The starting design is a 92-residue helical minibinder directed at the antirestriction protein ArdA from Lactobacillales.

Target sequence: MDNTIQVYVTNLSRFEYDGLIIAAWFTLPVSLDELREKLQLETDESYEIEDWEAPFRLTDDGDILTLNRLALLIEENCHYDLFPYLDELIDLDVFESHEDGLKRLNHFEHFEEKPTDPDILEDTFELSDGTYFTI

Starting binder sequence: SIEERNRALKEKIKPILEEAKAVLESGKVAKKDEKYIKKVIEKIDKLLESADNILRLLKVLRRLKKLKKESPAFKDVSEKAEKLYEEALAAQ

Computed backbone of the complex, before any changes:
């Protein structure tokens, strides 16, 4: 499994002004200086994220700074098997955001069968695929 | 004209999006995926509604093309979107 965030970014201002498509894929994290150089962005020009690849589902494009922070957290986190569940866990209010989830994943466990210990079961959530997630 | 071409492309995308909505409602999408895919389709719908240039229309098509990655039920939708995307890009 590829555990990187990649984004396809365009120079939006240049397209709107000249009709030219200047775009590139970036593996995150990327500095804004590198992004500006590759996209030929001038001081007040805007970019737009047109596409992405990530090890978890995203419902929002976000901005480069936010996605860079997520990419750095991925590098620090070893619980890759929980990445497919991040958006569901956010919807259940277990995590406030992807950033919150990535910071806290190491305190959680995932089970295919319902835990039997009453203390664990009290803190257990059933996921939509019939597996279980314990705080 | 560019405006006429963009309008024609937008009209070609609308039935593909309606097919995606129908696939979501068909019961062929796994329960664990329905909520996320519904959010994605709603965002695509809003993006298409406001799309006024080729870059935005291409973005809509990329999003529709990617639906098959979320569920195999969208294979036909994504193939239609990919074909139209390639045609629109080549006409650019």
């Amino acid at each position: 499994m590829d555990n990187t965030i990649q984004v396809y970014v365009t120079n939006l201002s240049r397209f709107e002004y000249d009709g030219l498509i200047i775009a590139a894929w970036f593996t995150l994290p990327v500095s804004l200086d590198e992004l500006r150089e590759k996209l030929q962005l001038e001081t007040d020009e805007s970019y737009e994220i047109e596409d992405w690849e990530a090890p978890f589902r995203l419902t929002d494009d976000g901005d480069i700074l936010t996605l860079n922070r997520l990419a750095l957290l991925i590098e620090e986190n070893c619980h890759y098997d929980l990445f497919p569940y991040l958006d569901e866990l956010i919807d259940l209010d277990v995590f406030e955001s992807h950033e919150d989830g990535l910071k806290r994943l190491n305190h959680f466990e995932h089970f295919e069968e319902k835990p039997t210990d009453p203390d664990i079961l009290e803190d257990t959530f059933e996921l939509s695929d019939g597996t279980y997630f314990t705080i | 004209s560019i405006e006429e071409r963009n309008r024609a492309l937008k009209e070609k995308i609308k039935p593909i999006l309606e097919e995606a909505k129908a696939v979501l409602e068909s019961g062929k999408v796994a329960k664990k995926d329905e909520k996320y895919i519904k959010k994605v389709i709603e965002k695509i719908d809003k993006l298409l509604e406001s799309a006024d240039n080729i870059l935005r229309l291409l973005k809509v098509l990329r999003r529709l093309k990617k639906l098959k990655k979320e569920s195999p039920a969208f294979k036909d939708v994504s193939e239609k979107a990919e074909k139209l995307y390639e045609e629109a890009l080549a006409a650019q």

The binder lays its second and third helices against a largely acidic surface. From helix 3, Arg56, Lys59, Arg62, Arg63, Lys66 and Lys69 form salt bridges across the target's Glu48, Glu50, Asp51, Glu53 and Asp61, while the binder's Ile54 and Leu55 rest on target Phe15. From helix 2, Tyr36 lies along the target loop of Arg57, Leu58 and Thr59. Around it, the binder's Lys35 and Lys39 pair with target Asp91, its Lys43 with target Asp60, and its Asp33 and Glu70 with target Arg57.

Every substitution below is in the binder, and each mutant is compared with the parent sequence, meaning the best design so far. All structures and outcomes are computed predictions of the interface, not measurements.

D33E+L55P comes out far behind in the prediction. In the parent, Asp33 pairs with target Arg57 and Leu55 leans on target Phe15, but the mutant cannot be placed reliably on ArdA. Proline may distort the start of helix 3, and the longer glutamate may fit poorly, though their effects cannot be separated.

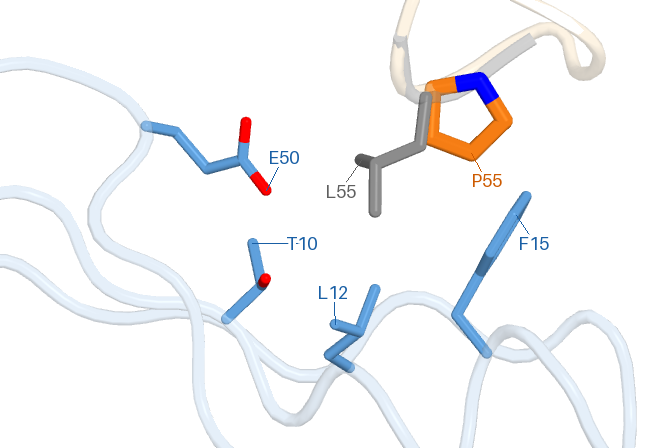
L55P laid onto the parent's pose, with the old side chain in gray, the new one in orange, and target Thr10, Leu12, Phe15 and Glu50 in blue. Only one of the repeated predictions is pictured each time, with dashes for its possible hydrogen bonds; a bond that most other predictions lack is treated as absent in the text.

D45E is predicted to be advantageous and becomes part of the parent sequence. Neither acid makes a steady contact with ArdA from this helix 2 position, so the contacts do not explain the gain. Glutamate generally suits a helix better than aspartate and may help this one hold its shape.

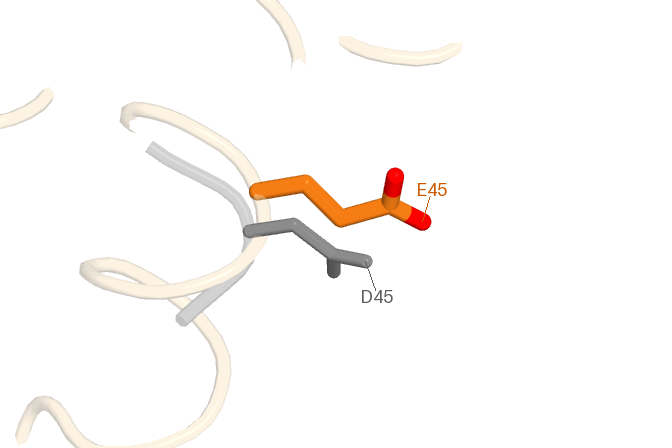
D45E, with no target residue close enough to be drawn.

With L55K, the modelled interaction gets much weaker. Lysine touches target Phe15 and Glu50, as leucine does, and even adds salt bridges to target Glu48 and Glu50. However, helix 2 loses packing against the target's Leu58, Thr59 and Ser128. New charge pairs apparently cannot make up for a poorer fit across the interface.

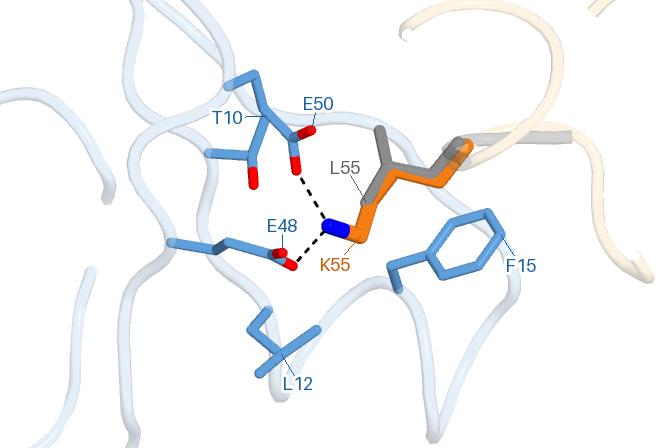
L55K beside target Leu12, Phe15, Glu48 and Glu50.

K39N+E70Y ranks far lower than the parent. The short, neutral Asn39 gives up lysine's salt bridge to target Asp91 and its contact with target Thr59. Tyr70 lies against target Arg57 but cannot pair with its charge as glutamate does. Both substitutions remove a charge attraction, and either could be responsible.

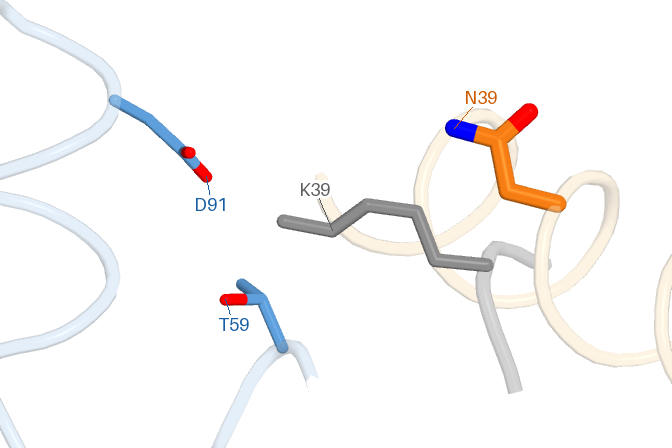
K39N with target Thr59 and Asp91.

R56H is expected to reduce affinity sharply. Arg56, early in helix 3, forms a salt bridge with target Glu48, which the shorter, mostly uncharged histidine only grazes. The binder's Lys39 also loses its bridge to target Asp91, despite some new packing elsewhere. Position 56 seems to need reach, positive charge or both.

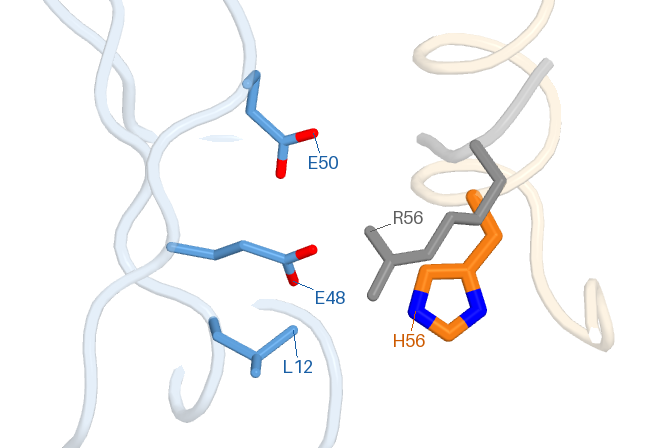
R56H near target Leu12, Glu48 and Glu50.

K43Q is predicted to be tolerated, but without a gain the parent keeps Lys43. This helix 2 lysine touches target Thr59 and pairs with target Asp60, whereas glutamine hydrogen-bonds to the backbone of that threonine. One polar interaction may be standing in for another.

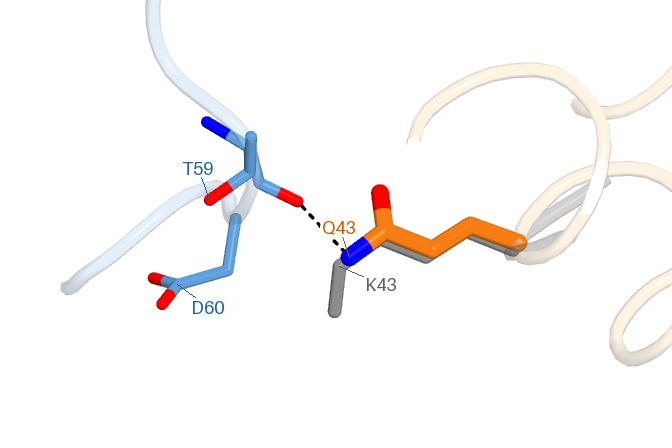
K43Q with target Thr59 and Asp60.

K39M comes out behind in the prediction. Methionine resembles the nonpolar stem of lysine and preserves the contact with target Thr59, but it cannot form the salt bridge to target Asp91. The binder's neighbouring Tyr36 and Lys43 also lose some packing. This single substitution suggests that the charged tip of Lys39 matters.

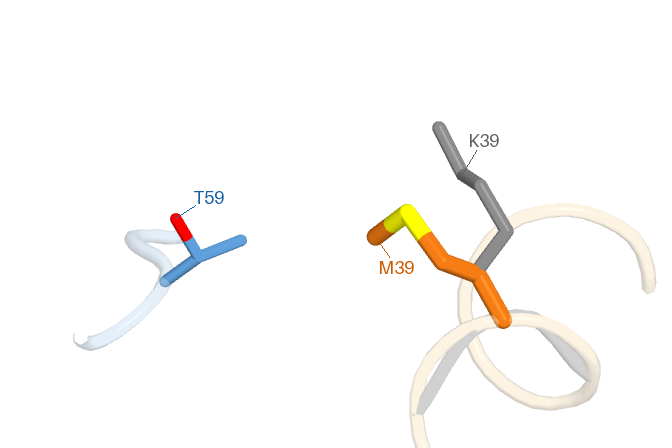
K39M beside target Thr59, with the parent laid onto the mutant's pose.

Y36Q is predicted to be very damaging. Tyrosine spans the target's Arg57, Leu58 and Thr59 and hydrogen-bonds to the backbone of that leucine, while glutamine touches only the arginine. The binder's Asp33 and Lys39 lose their salt bridges too, although helix 3 gains others. The broad ring probably helps seat helix 2 on the target loop.

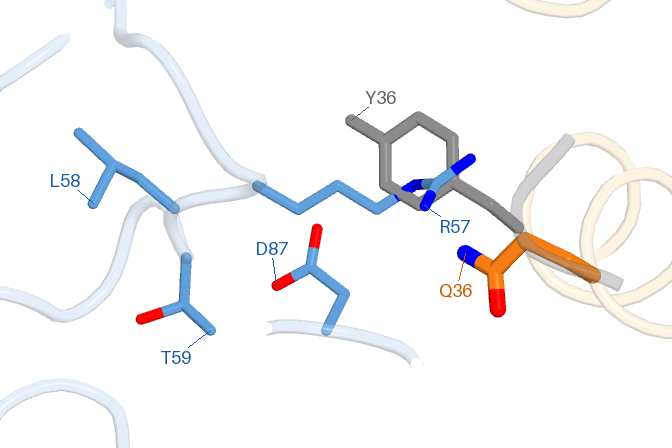
Y36Q with target Arg57, Leu58, Thr59 and Asp87.

Y36A+E70R ranks far lower, and the prediction finds no convincing placement for it. Alanine removes the ring that covers the target loop, and arginine puts a positive charge where Glu70 pairs with target Arg57. Lost packing and charge repulsion are both plausible causes.

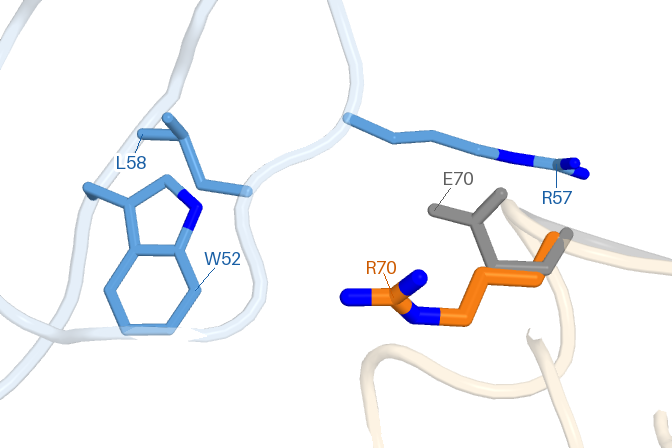
E70R laid onto the parent's pose, near target Trp52, Arg57 and Leu58.

For K66W+Q92F, the modelled interaction becomes much weaker. Lys66 in helix 3 pairs with target Asp51 and hydrogen-bonds to the backbone of target Trp52. Tryptophan instead presses against target Glu50 and Trp52 and bonds to the glutamate's backbone. At the binder's C terminus, Phe92 reaches target Phe15, where glutamine has no steady contact. The binder shifts, and its Tyr36 lets go of target Leu58. The added bulk may pull it out of register, but neither substitution can be singled out.

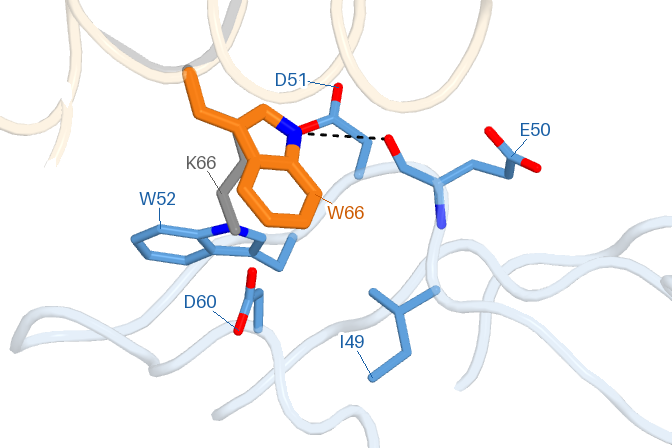
K66W near target Glu50, Asp51 and Trp52, with the parent laid onto the mutant's pose.

I54L is expected to enhance affinity and joins D45E in the parent sequence. Both side chains sit against target Phe15 from the start of helix 3. After the change, the binder's Leu55 trades target Glu50 for the nonpolar target Ile21, and its Gln92 hydrogen-bonds to the backbone of target Gly19. Leucine branches farther from the backbone than isoleucine, which may let this hydrophobic patch settle more comfortably.

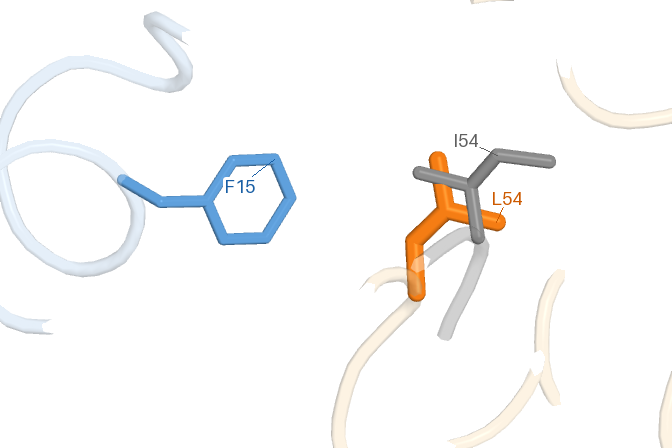
I54L against target Phe15.

K38E ranks about level with the parent and is not kept. Neither lysine nor glutamate steadily engages ArdA from this helix 2 position, which probably explains why reversing the charge matters so little, even next to the binder's Lys39.

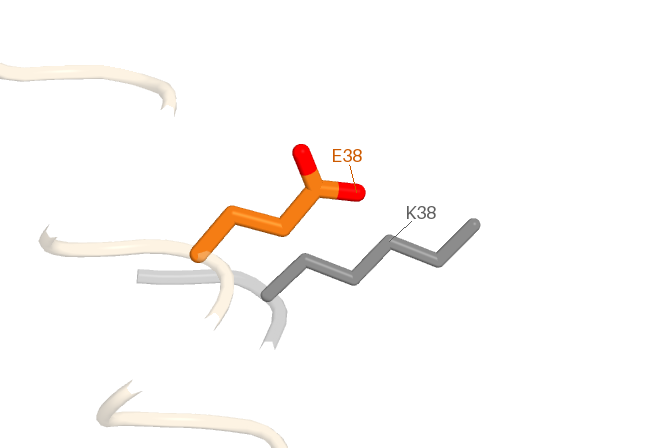
K38E, with no target residue near enough to show.

L55K, now made alongside Leu54, comes out far behind in the prediction. The parent's Leu55 nestles against target Phe15 and Ile21, and the mutant has no dependable bound arrangement. Lysine fares badly in both backgrounds, which suggests that this spot calls for a nonpolar side chain despite the acids nearby.

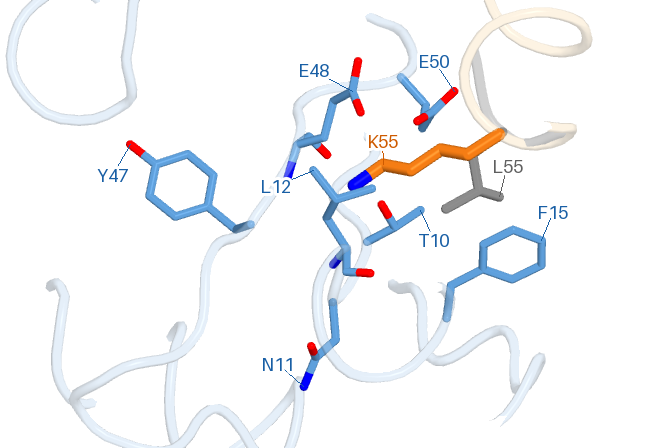
L55K laid onto the parent's pose, near target Leu12, Phe15, Glu48 and Glu50.

Y36N is expected to reduce affinity greatly. Of tyrosine's contacts along the target loop, asparagine retains only the one with Arg57. As with glutamine, the binder's Asp33 and Lys39 lose their salt bridges. An amide can make hydrogen bonds, but it seems too small to do the job of the ring.

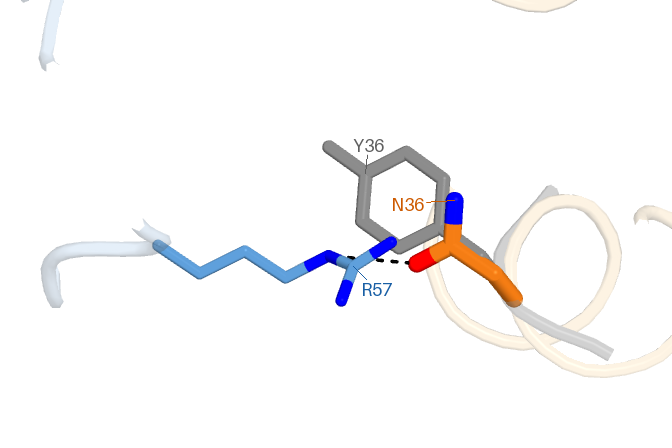
Y36N beside target Arg57, with the parent laid onto the mutant's pose.

I2R+A91S leaves the modelled interaction essentially unchanged, so the parent stays. These positions lie in helices 1 and 4, and neither has a lasting contact with ArdA before or after. Extra positive charge away from the interface appears to offer little here.

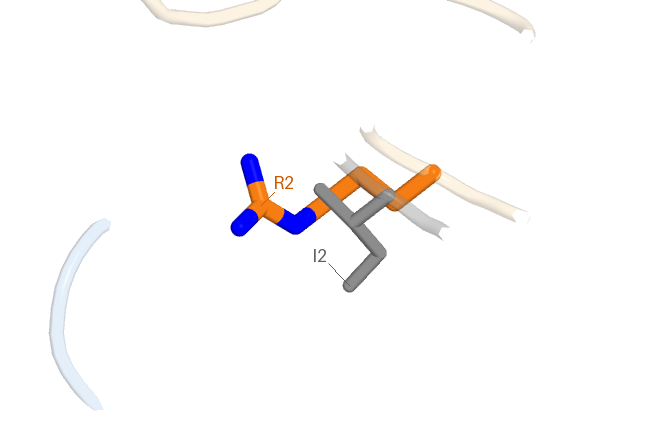
I2R, with no target residue within drawing distance.

D33Y is predicted to be severely damaging. It replaces the helix 2 aspartate that pairs with target Arg57 by a bulky, neutral ring, and the binder's position on ArdA becomes uncertain. The cause could be the missing charge, crowding or both.

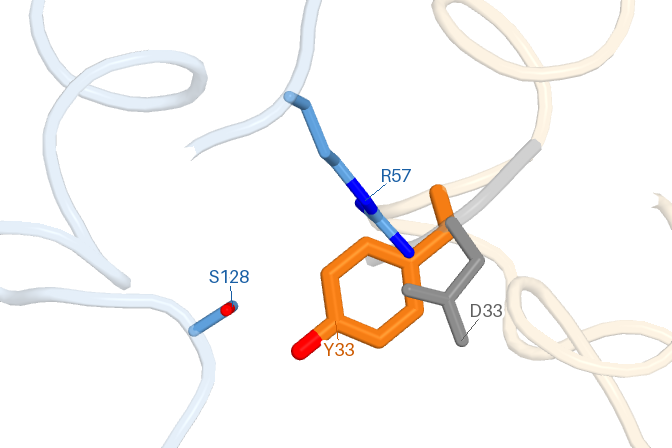
D33Y laid onto the parent's pose, near target Arg57 and Ser128.

Y36T ranks far below the parent. Threonine merely brushes target Arg57 and Asp91, without tyrosine's packing along the loop or its backbone hydrogen bond. Helix 3 picks up contacts, but the binder's Asp33 and Lys43 lose their salt bridges. Glutamine, asparagine and threonine at position 36 all break the pairing of Asp33 with target Arg57, so the tyrosine likely supports its neighbours as well.

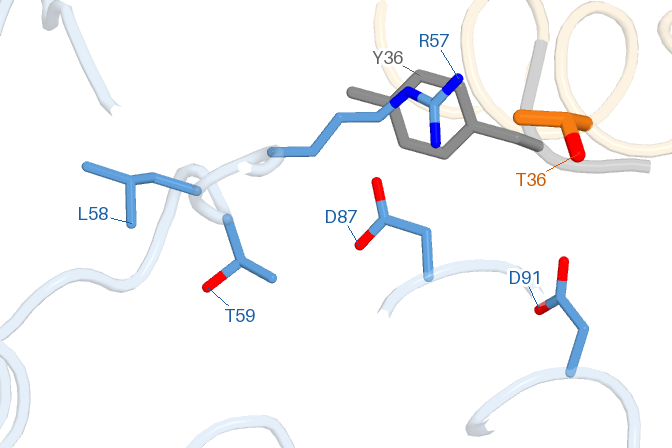
Y36T with target Arg57, Leu58, Thr59 and Asp91.

K68M+E79K comes out ahead in the prediction, and both substitutions enter the parent sequence. Position 68 in helix 3 and position 79 in helix 4 make no steady contact with ArdA in either form, so the contacts offer no explanation. An effect on the binder's own fold is possible, but neither change can be credited alone.

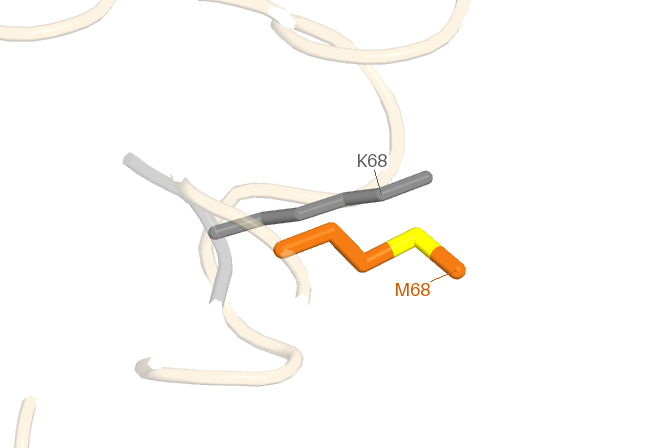
K68M, with no target residue close enough to appear.

E42K is predicted to be tolerated, with no clear benefit, and is not carried forward. This helix 2 position holds no steady target contact with either charge. As at position 38, charge seems to count for little without a partner on ArdA.

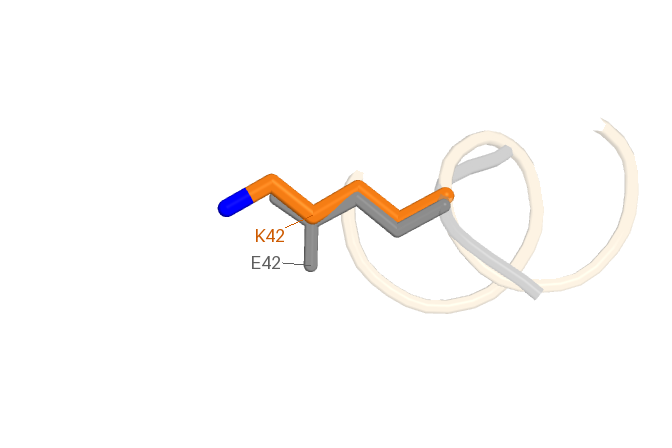
E42K, with no target residue near enough to be drawn.

The best design overall is D45E+I54L+K68M+E79K, which ranks far higher than the starting design and has a confidently predicted interface.

Final binder sequence: SIEERNRALKEKIKPILEEAKAVLESGKVAKKDEKYIKKVIEKIEKLLESADNLLRLLKVLRRLKKLMKESPAFKDVSKKAEKLYEEALAAQ

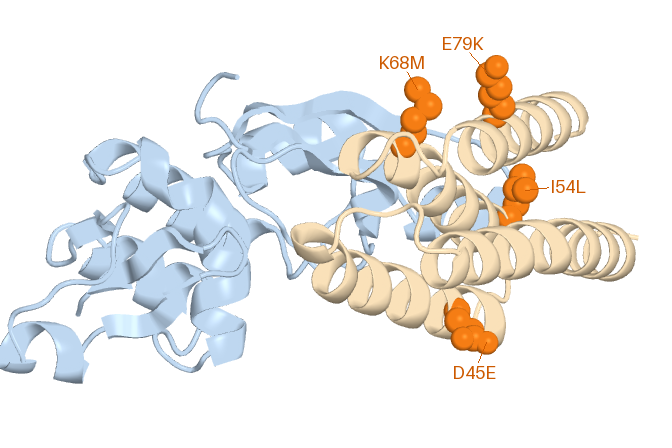
The final complex, with ArdA in pale blue, the binder in pale orange, and the side chains that differ from the start as orange spheres.

Against ArdA, the predictions favor long, positively charged side chains placed directly opposite the target's acids. Single substitutions support this for the binder's Arg56, facing target Glu48, and its Lys39, which ends up pairing with target Asp87 and Asp91. The binder's Lys59, Arg62, Arg63, Lys66 and Lys69 extend that network, although none is tested alone, and its Lys43 can give way to glutamine.

At the target loop around Arg57, the predictions favor tyrosine at binder position 36, flanked by aspartate at 33 and, less certainly, glutamate at 70. At target Phe15, they favor leucines at binder positions 54 and 55. They disfavor smaller polar residues at 36, lysine at 55, a bulky ring at 33, and loss of the positive charge at 39 or 56. The predicted gains come from keeping these anchors, adjusting hydrophobic shape beside target Phe15, and varying helical positions outside the interface.